User: The target is a bacterial DUF2007 domain-containing protein.

Target sequence: MRQKIKCTNCLNEIEMSSICPICDSENEVTYDKDKEWEVVYTTNNVIEAEMFAANIESAEIPVHVMSQIDSTRMFNVGDLAIVKIFVPYPFLIAASRIIKSIEDTDIEG

Starting binder: SARAYLEALRPYAGLPGREILVINVVIDGEPHRIEVPMERDQELKLRFFRALRRNRVPVLIRRRRR

Model: All structures here are computed, and every verdict on binding comes from a predicted interface score, not a measurement.

User: What happens with F to W at binder position 49?

Model: F49, in the binder's second helix, rests against target E50 and M51. The edit is superior by the score, so this becomes the parent sequence. W49 keeps both contacts and also reaches target I47, probably because its larger ring system covers more of this mostly nonpolar patch.

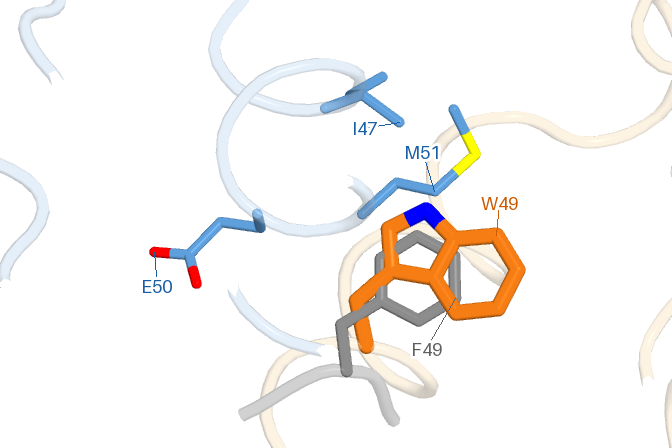
F to W at position 49, with the old side chain gray, the new one orange, and target I47, E50 and M51 blue. In every panel, a dashed line is a polar contact in that particular model; the description keeps to bonds found in a majority of the models.

User: What about R to T at position 53 with N to E at position 55?

Model: Both are in the second helix. Binder R53 forms salt bridges with target E50 and E57, lies against A53 and A54, and hydrogen-bonds to the V63 backbone; binder N55 has no steady contact. By the score, the pair is far inferior, and no reliable complex is predicted. Threonine lacks arginine's reach and charge, a likely cause, though the other edit may contribute.

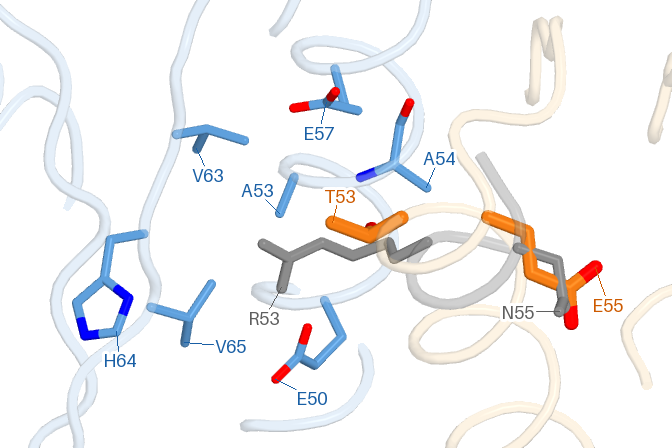
R to T at position 53 and N to E at position 55, near target E50, A53, A54 and E57.

User: And I to L at position 34 with R to A at position 54?

Model: Neither binder I34, in the second strand, nor R54, in the second helix, touches the target consistently. The result is about level with the parent sequence, which stays. The replacements make no steady contacts either, which plausibly explains the indifference.

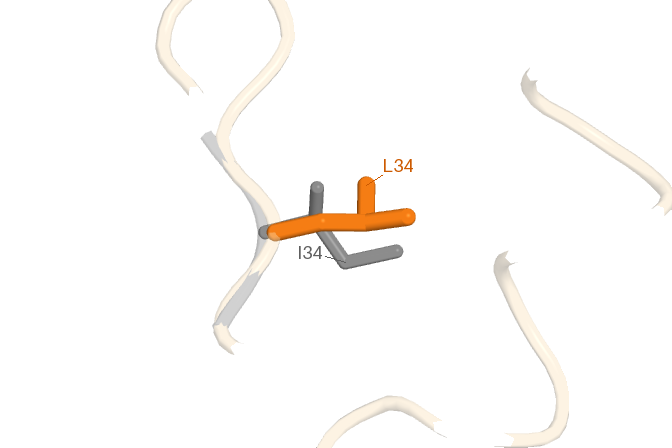
I to L at position 34, with no target residue close enough to draw.

User: How about R to N at position 64 and R to E at position 65?

Model: In the binder's third strand, R64 grazes target T105 and D106, and R65 grazes T105 and I107. This variant is far inferior by the score, with no dependable placement. Such light contacts hardly explain that, but losing two positive charges and adding a negative one may be costly near an acidic surface.

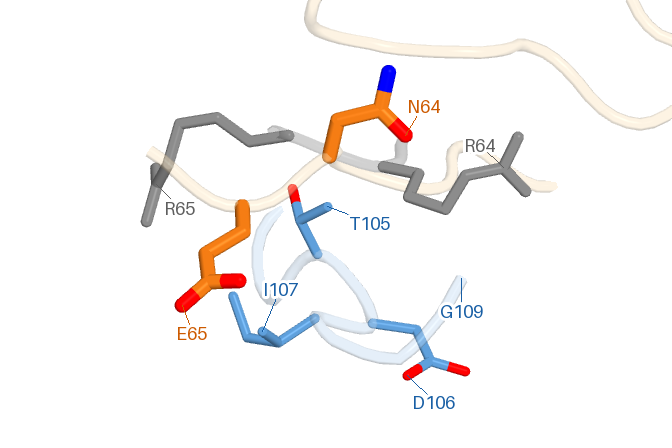
R to N at position 64 and R to E at position 65, overlaid on the parent's pose by target T105, D106 and I107.

User: What comes of K to I at position 45 and R to T at position 62?

Model: Binder K45, in the second helix, has no steady contact, and R62, in the third strand, only brushes target S101 and I102. The score rates the pair far superior, making it the new parent sequence. I45 lightly touches target I47, and T62 sits against T105. Elsewhere, binder V59 gains contact with target N55, while binder L21 loses target M51. Isoleucine may suit the nonpolar patch and threonine the strand, but neither edit can be credited alone.

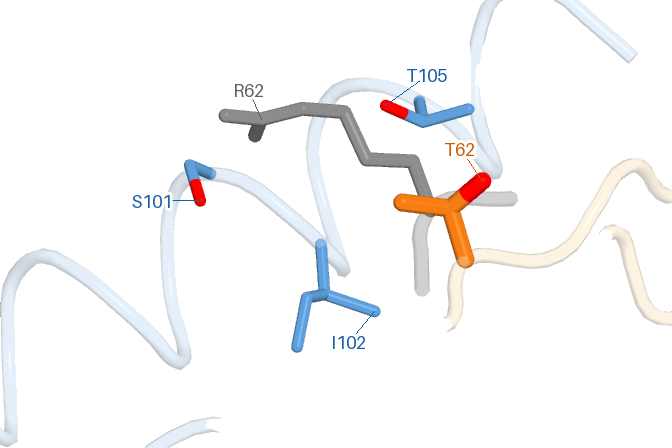
R to T at position 62, beside target S101, I102 and T105.

User: What about L to N at position 46 and V to T at position 59?

Model: Binder L46, in the second helix, nestles against target V46, I47 and E50. V59, in the third strand, contacts target A54 and N55 and makes a backbone hydrogen bond to S58. The variant proves far inferior by the score and cannot be placed with confidence. Both edits put polar groups where nonpolar ones pack, so either could be responsible.

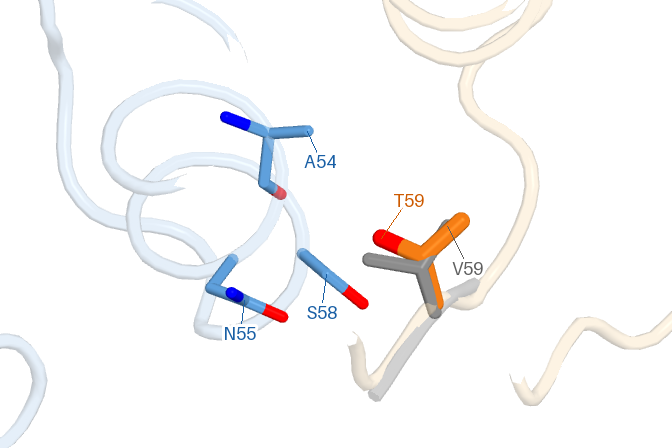
V to T at position 59, near target A54, N55 and S58.

User: And I to L at position 61 with R to Y at position 63?

Model: On the binder's third strand, I61 leans on target M51 and makes a backbone hydrogen bond to N55, while R63 contacts M51 and forms a salt bridge with E48. Together the edits are far inferior by the score, leaving the binding mode uncertain. Tyrosine cannot make that salt bridge, and leucine generally favors strands less than isoleucine; both may matter.

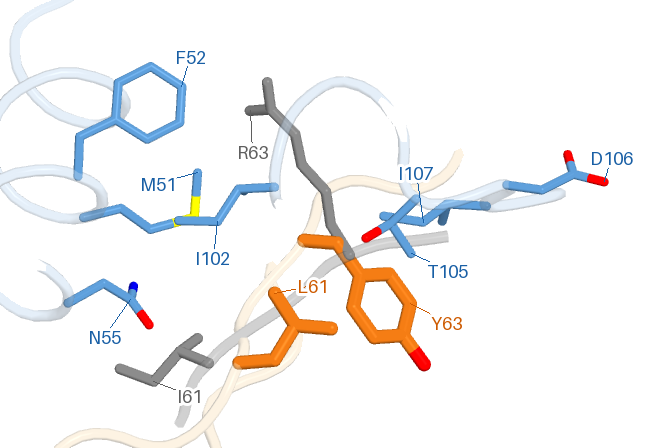
I to L at position 61 and R to Y at position 63, near target M51, F52, N55 and D106.

User: How do V to H at position 59 and R to K at position 63 fare?

Model: Binder V59 contacts target A54, N55 and S58, and R63 meets E48 and M51. The score puts this pair far below the parent sequence, and no trustworthy pose emerges. Histidine may be too bulky or polar, or lysine may fail to reproduce arginine's broad, multi-point contact despite keeping the charge.

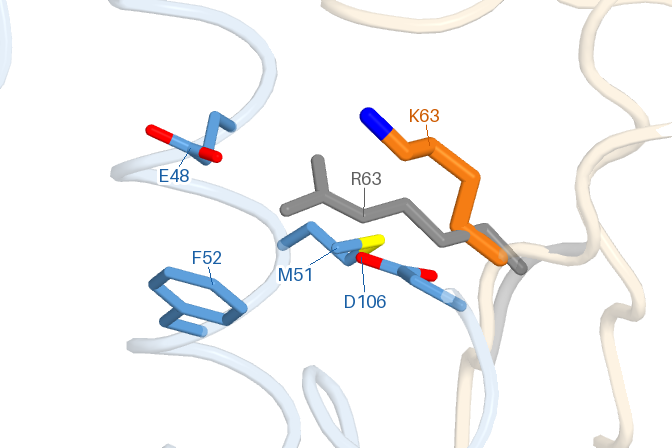
R to K at position 63, overlaid on the parent's pose by target E48, M51, F52 and D106.

User: What about L to E at position 46 and R to E at position 66?

Model: Binder L46 covers target V46, I47 and E50, and R66, at the chain's end, just reaches G109. The outcome is far inferior by the score. Binder E46 still meets target V46 and I47 but loses E50, and E66 has no steady contact. Repulsion from target E50 is plausible, though the two added negative charges cannot be judged separately.

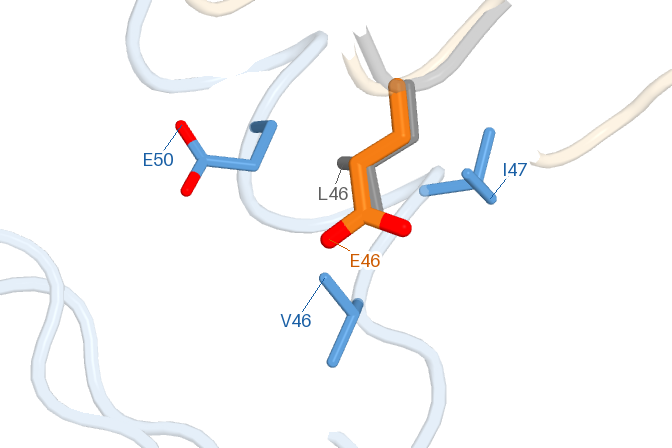
L to E at position 46, against target V46, I47 and E50.

User: And P to S at position 58?

Model: Binder P58, in the loop before the third strand, only skims target S58. By the score, serine is far inferior, and the predicted complex becomes unreliable. The contacts do not explain this; proline's rigidity may help position the strand that follows.

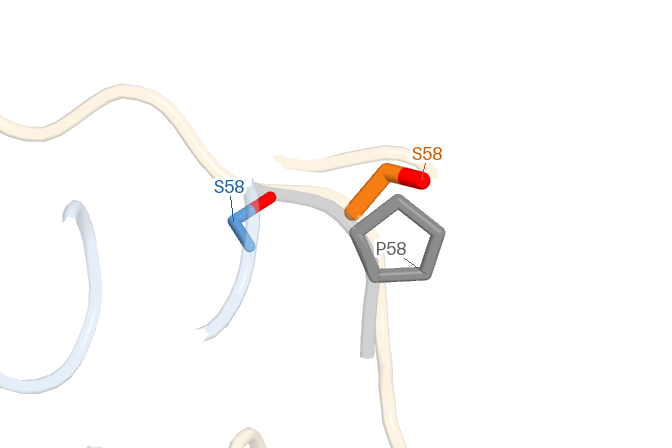
P to S at position 58, next to target S58.

User: What happens with R to K at position 50 and R to P at position 53?

Model: Binder R50, in the second helix, forms a salt bridge with target E50, and R53 bridges both E50 and E57. This combination scores as far inferior, with no convincing docked arrangement. Proline removes a charge and tends to break helices, so it is the likelier cause, but lysine's effect is not isolated.

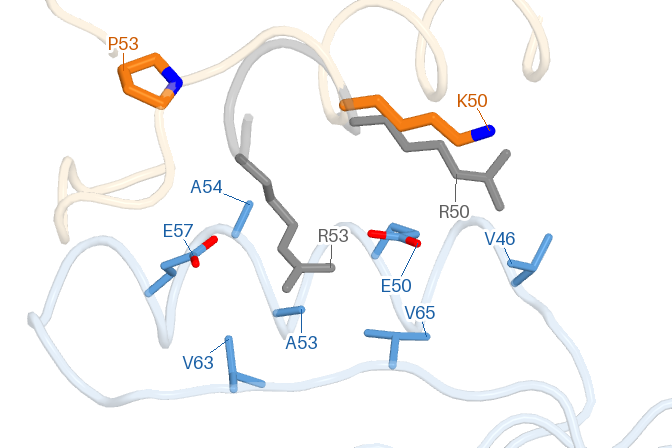
R to K at position 50 and R to P at position 53, overlaid on the parent's pose by target E50, A54 and E57.

User: How about Q to R at position 42 and I to R at position 45?

Model: In the second helix, binder Q42 rests on target I47, and I45 touches it lightly. The two arginines are far inferior by the score, and the binder's position becomes doubtful. Two long, charged side chains may crowd this nonpolar spot.

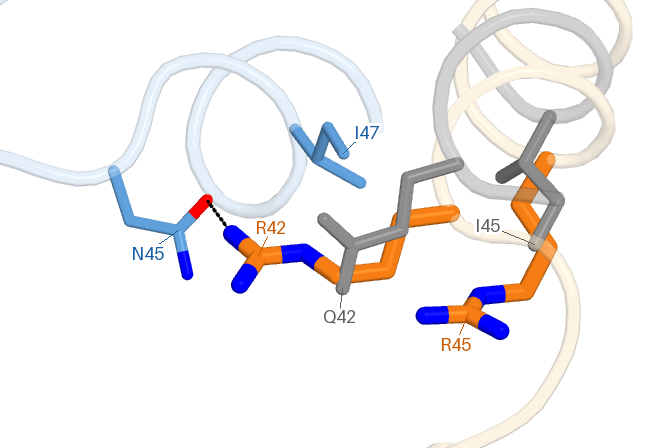
Q to R at position 42 and I to R at position 45, near target N45 and I47.

User: And Q to F at position 42 with R to H at position 53?

Model: Binder Q42 contacts target I47, while R53 ties together E50, E57 and the V63 backbone. Judged by the score, the pair is far inferior, without a well-defined complex. Histidine is shorter and mostly uncharged, so it probably cannot span those partners; phenylalanine's share is unknown.

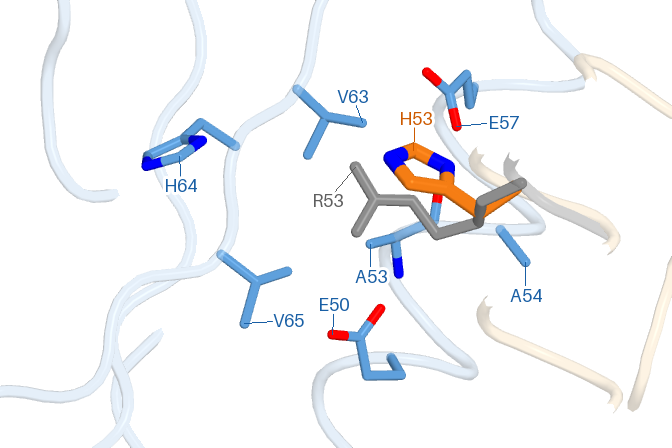
R to H at position 53, overlaid on the parent's pose by target E50, E57 and V63.

User: What does Q to E at position 42 do?

Model: Binder Q42 lies against target I47. The score is essentially unchanged, and the parent sequence stays. E42 makes the same contact, suggesting that a similar size and shape suffice here, with or without a negative charge.

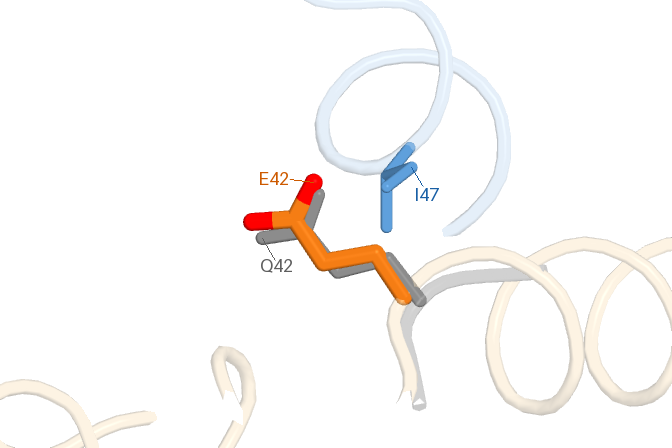
Q to E at position 42, beside target I47.

User: What about R to N at position 53 and R to K at position 65?

Model: Binder R53 pairs with target E50 and E57, and R65 now brushes E48 and D106. The variant comes out far inferior by the score, with its placement unresolved. Short, neutral asparagine cannot form those salt bridges. Each replacement of R53 so far fares badly, which points to that residue, though each comes with a second edit.

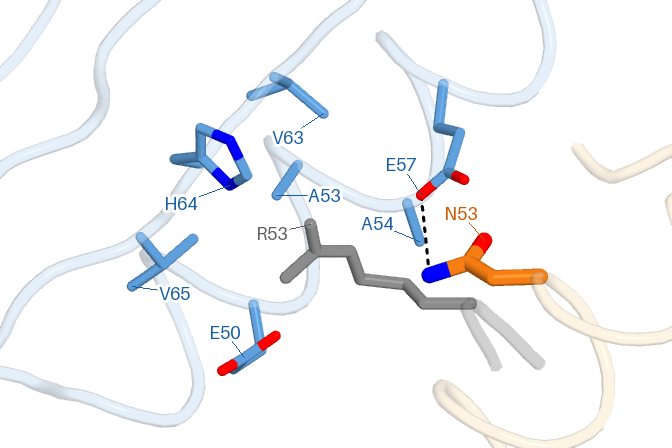
R to N at position 53, near target E50, A53, A54 and E57.

User: And T to L at position 62?

Model: Binder T62 sits against target T105. Leucine is far inferior by the score. It keeps T105 and even adds target I102, so the contacts do not explain the drop. Threonine's compact shape, branched next to the backbone, may suit this strand better.

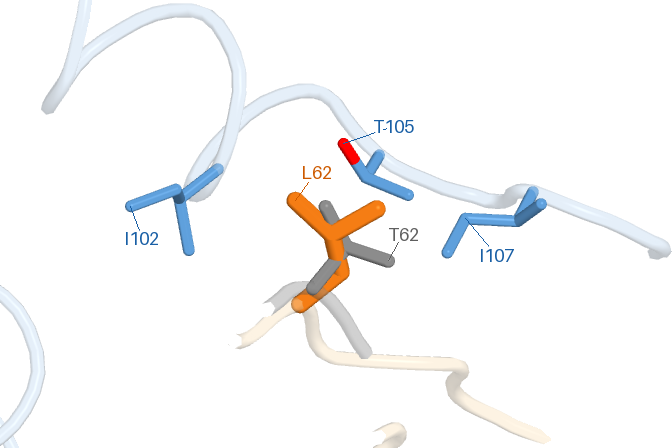
T to L at position 62, near target I102, T105 and I107.

User: How does W to R at position 49 turn out?

Model: In the current parent sequence, W49 covers target I47, E50 and M51 and hydrogen-bonds to the I47 backbone. The score marks arginine as far inferior, and no credible pose remains. Since phenylalanine is tolerated and tryptophan preferred, this patch seems to need an aromatic face more than a positive charge for target E50.

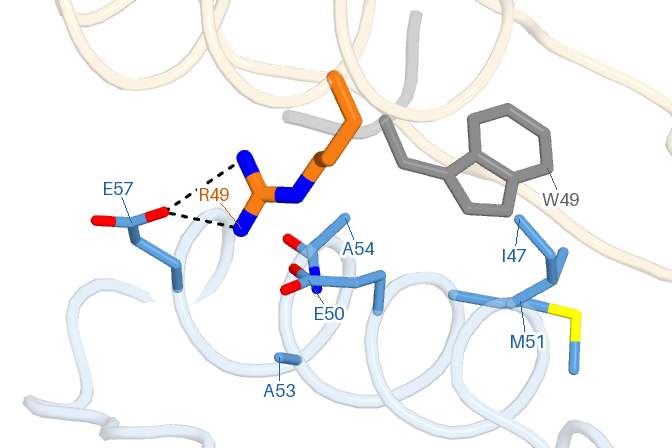
W to R at position 49, near target I47, E50 and M51.

User: What about L to D at position 46?

Model: Binder L46 fits against target V46, I47 and E50. By the score, aspartate is far inferior, and the prediction settles on no clear complex. It likely loses nonpolar packing and repels target E50. The need for nonpolar packing also fits the earlier asparagine and glutamate variants.

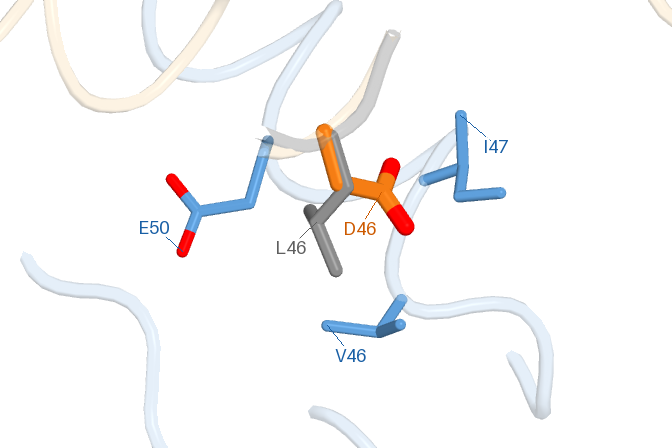
L to D at position 46, overlaid on the parent's pose by target V46, I47 and E50.

User: And I to L at position 34 with R to F at position 66?

Model: Binder I34 has no steady contact, and R66 only grazes target G109. This pair is superior by the score and becomes the parent sequence. L34 still makes no steady contact and F66 still grazes G109, but binder R65 gains a salt bridge with target D106. The chain's end may settle differently. The edit at 34 also appears in an earlier neutral pair, hinting at phenylalanine without isolating it.

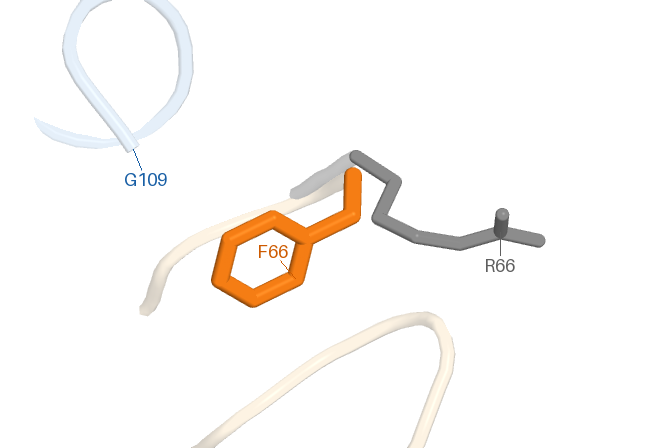
R to F at position 66, beside target G109.

User: Which design is best overall?

Model: The best design is: SARAYLEALRPYAGLPGREILVINVVIDGEPHRLEVPMERDQELILRFWRALRRNRVPVLITRRRF

It carries I to L at position 34, K to I at position 45, F to W at position 49, R to T at position 62 and R to F at position 66. It is far superior to the start by the score, and its interface is predicted with confidence.

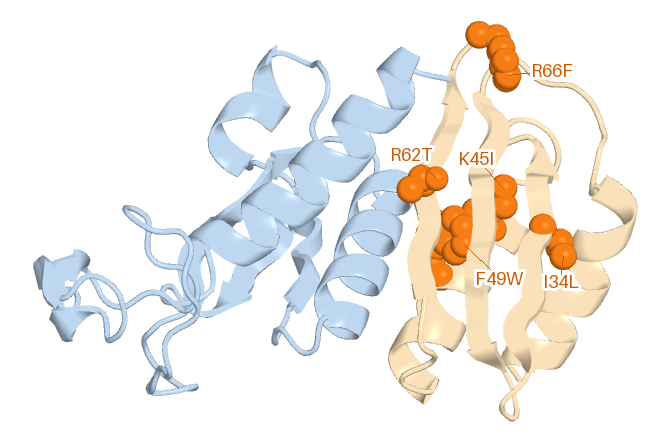
The final complex, target pale blue and binder pale orange, with side chains that differ from the start as orange spheres.

User: What does this target want from a binder?

Model: The predictions favor nonpolar cover over target V46, I47 and M51, chiefly from binder L46 and W49, with M38 and glutamine or glutamate at 42 alongside. They favor arginines facing the target's acidic residues: binder R50 and R53 for E50, R53 for E57, R63 for E48, and R63 and R65 for D106. Along the third strand, they favor branched, nonpolar V59 and I61, whose backbones hydrogen-bond to target S58 and N55, with proline at 58 and compact threonine at 62.

Single edits argue against aspartate at binder position 46, arginine at 49, serine at 58 and leucine at 62. Paired edits suggest, less firmly, avoiding polar residues at 59, replacements for R53 or R63, and negative charge at the binder's tail.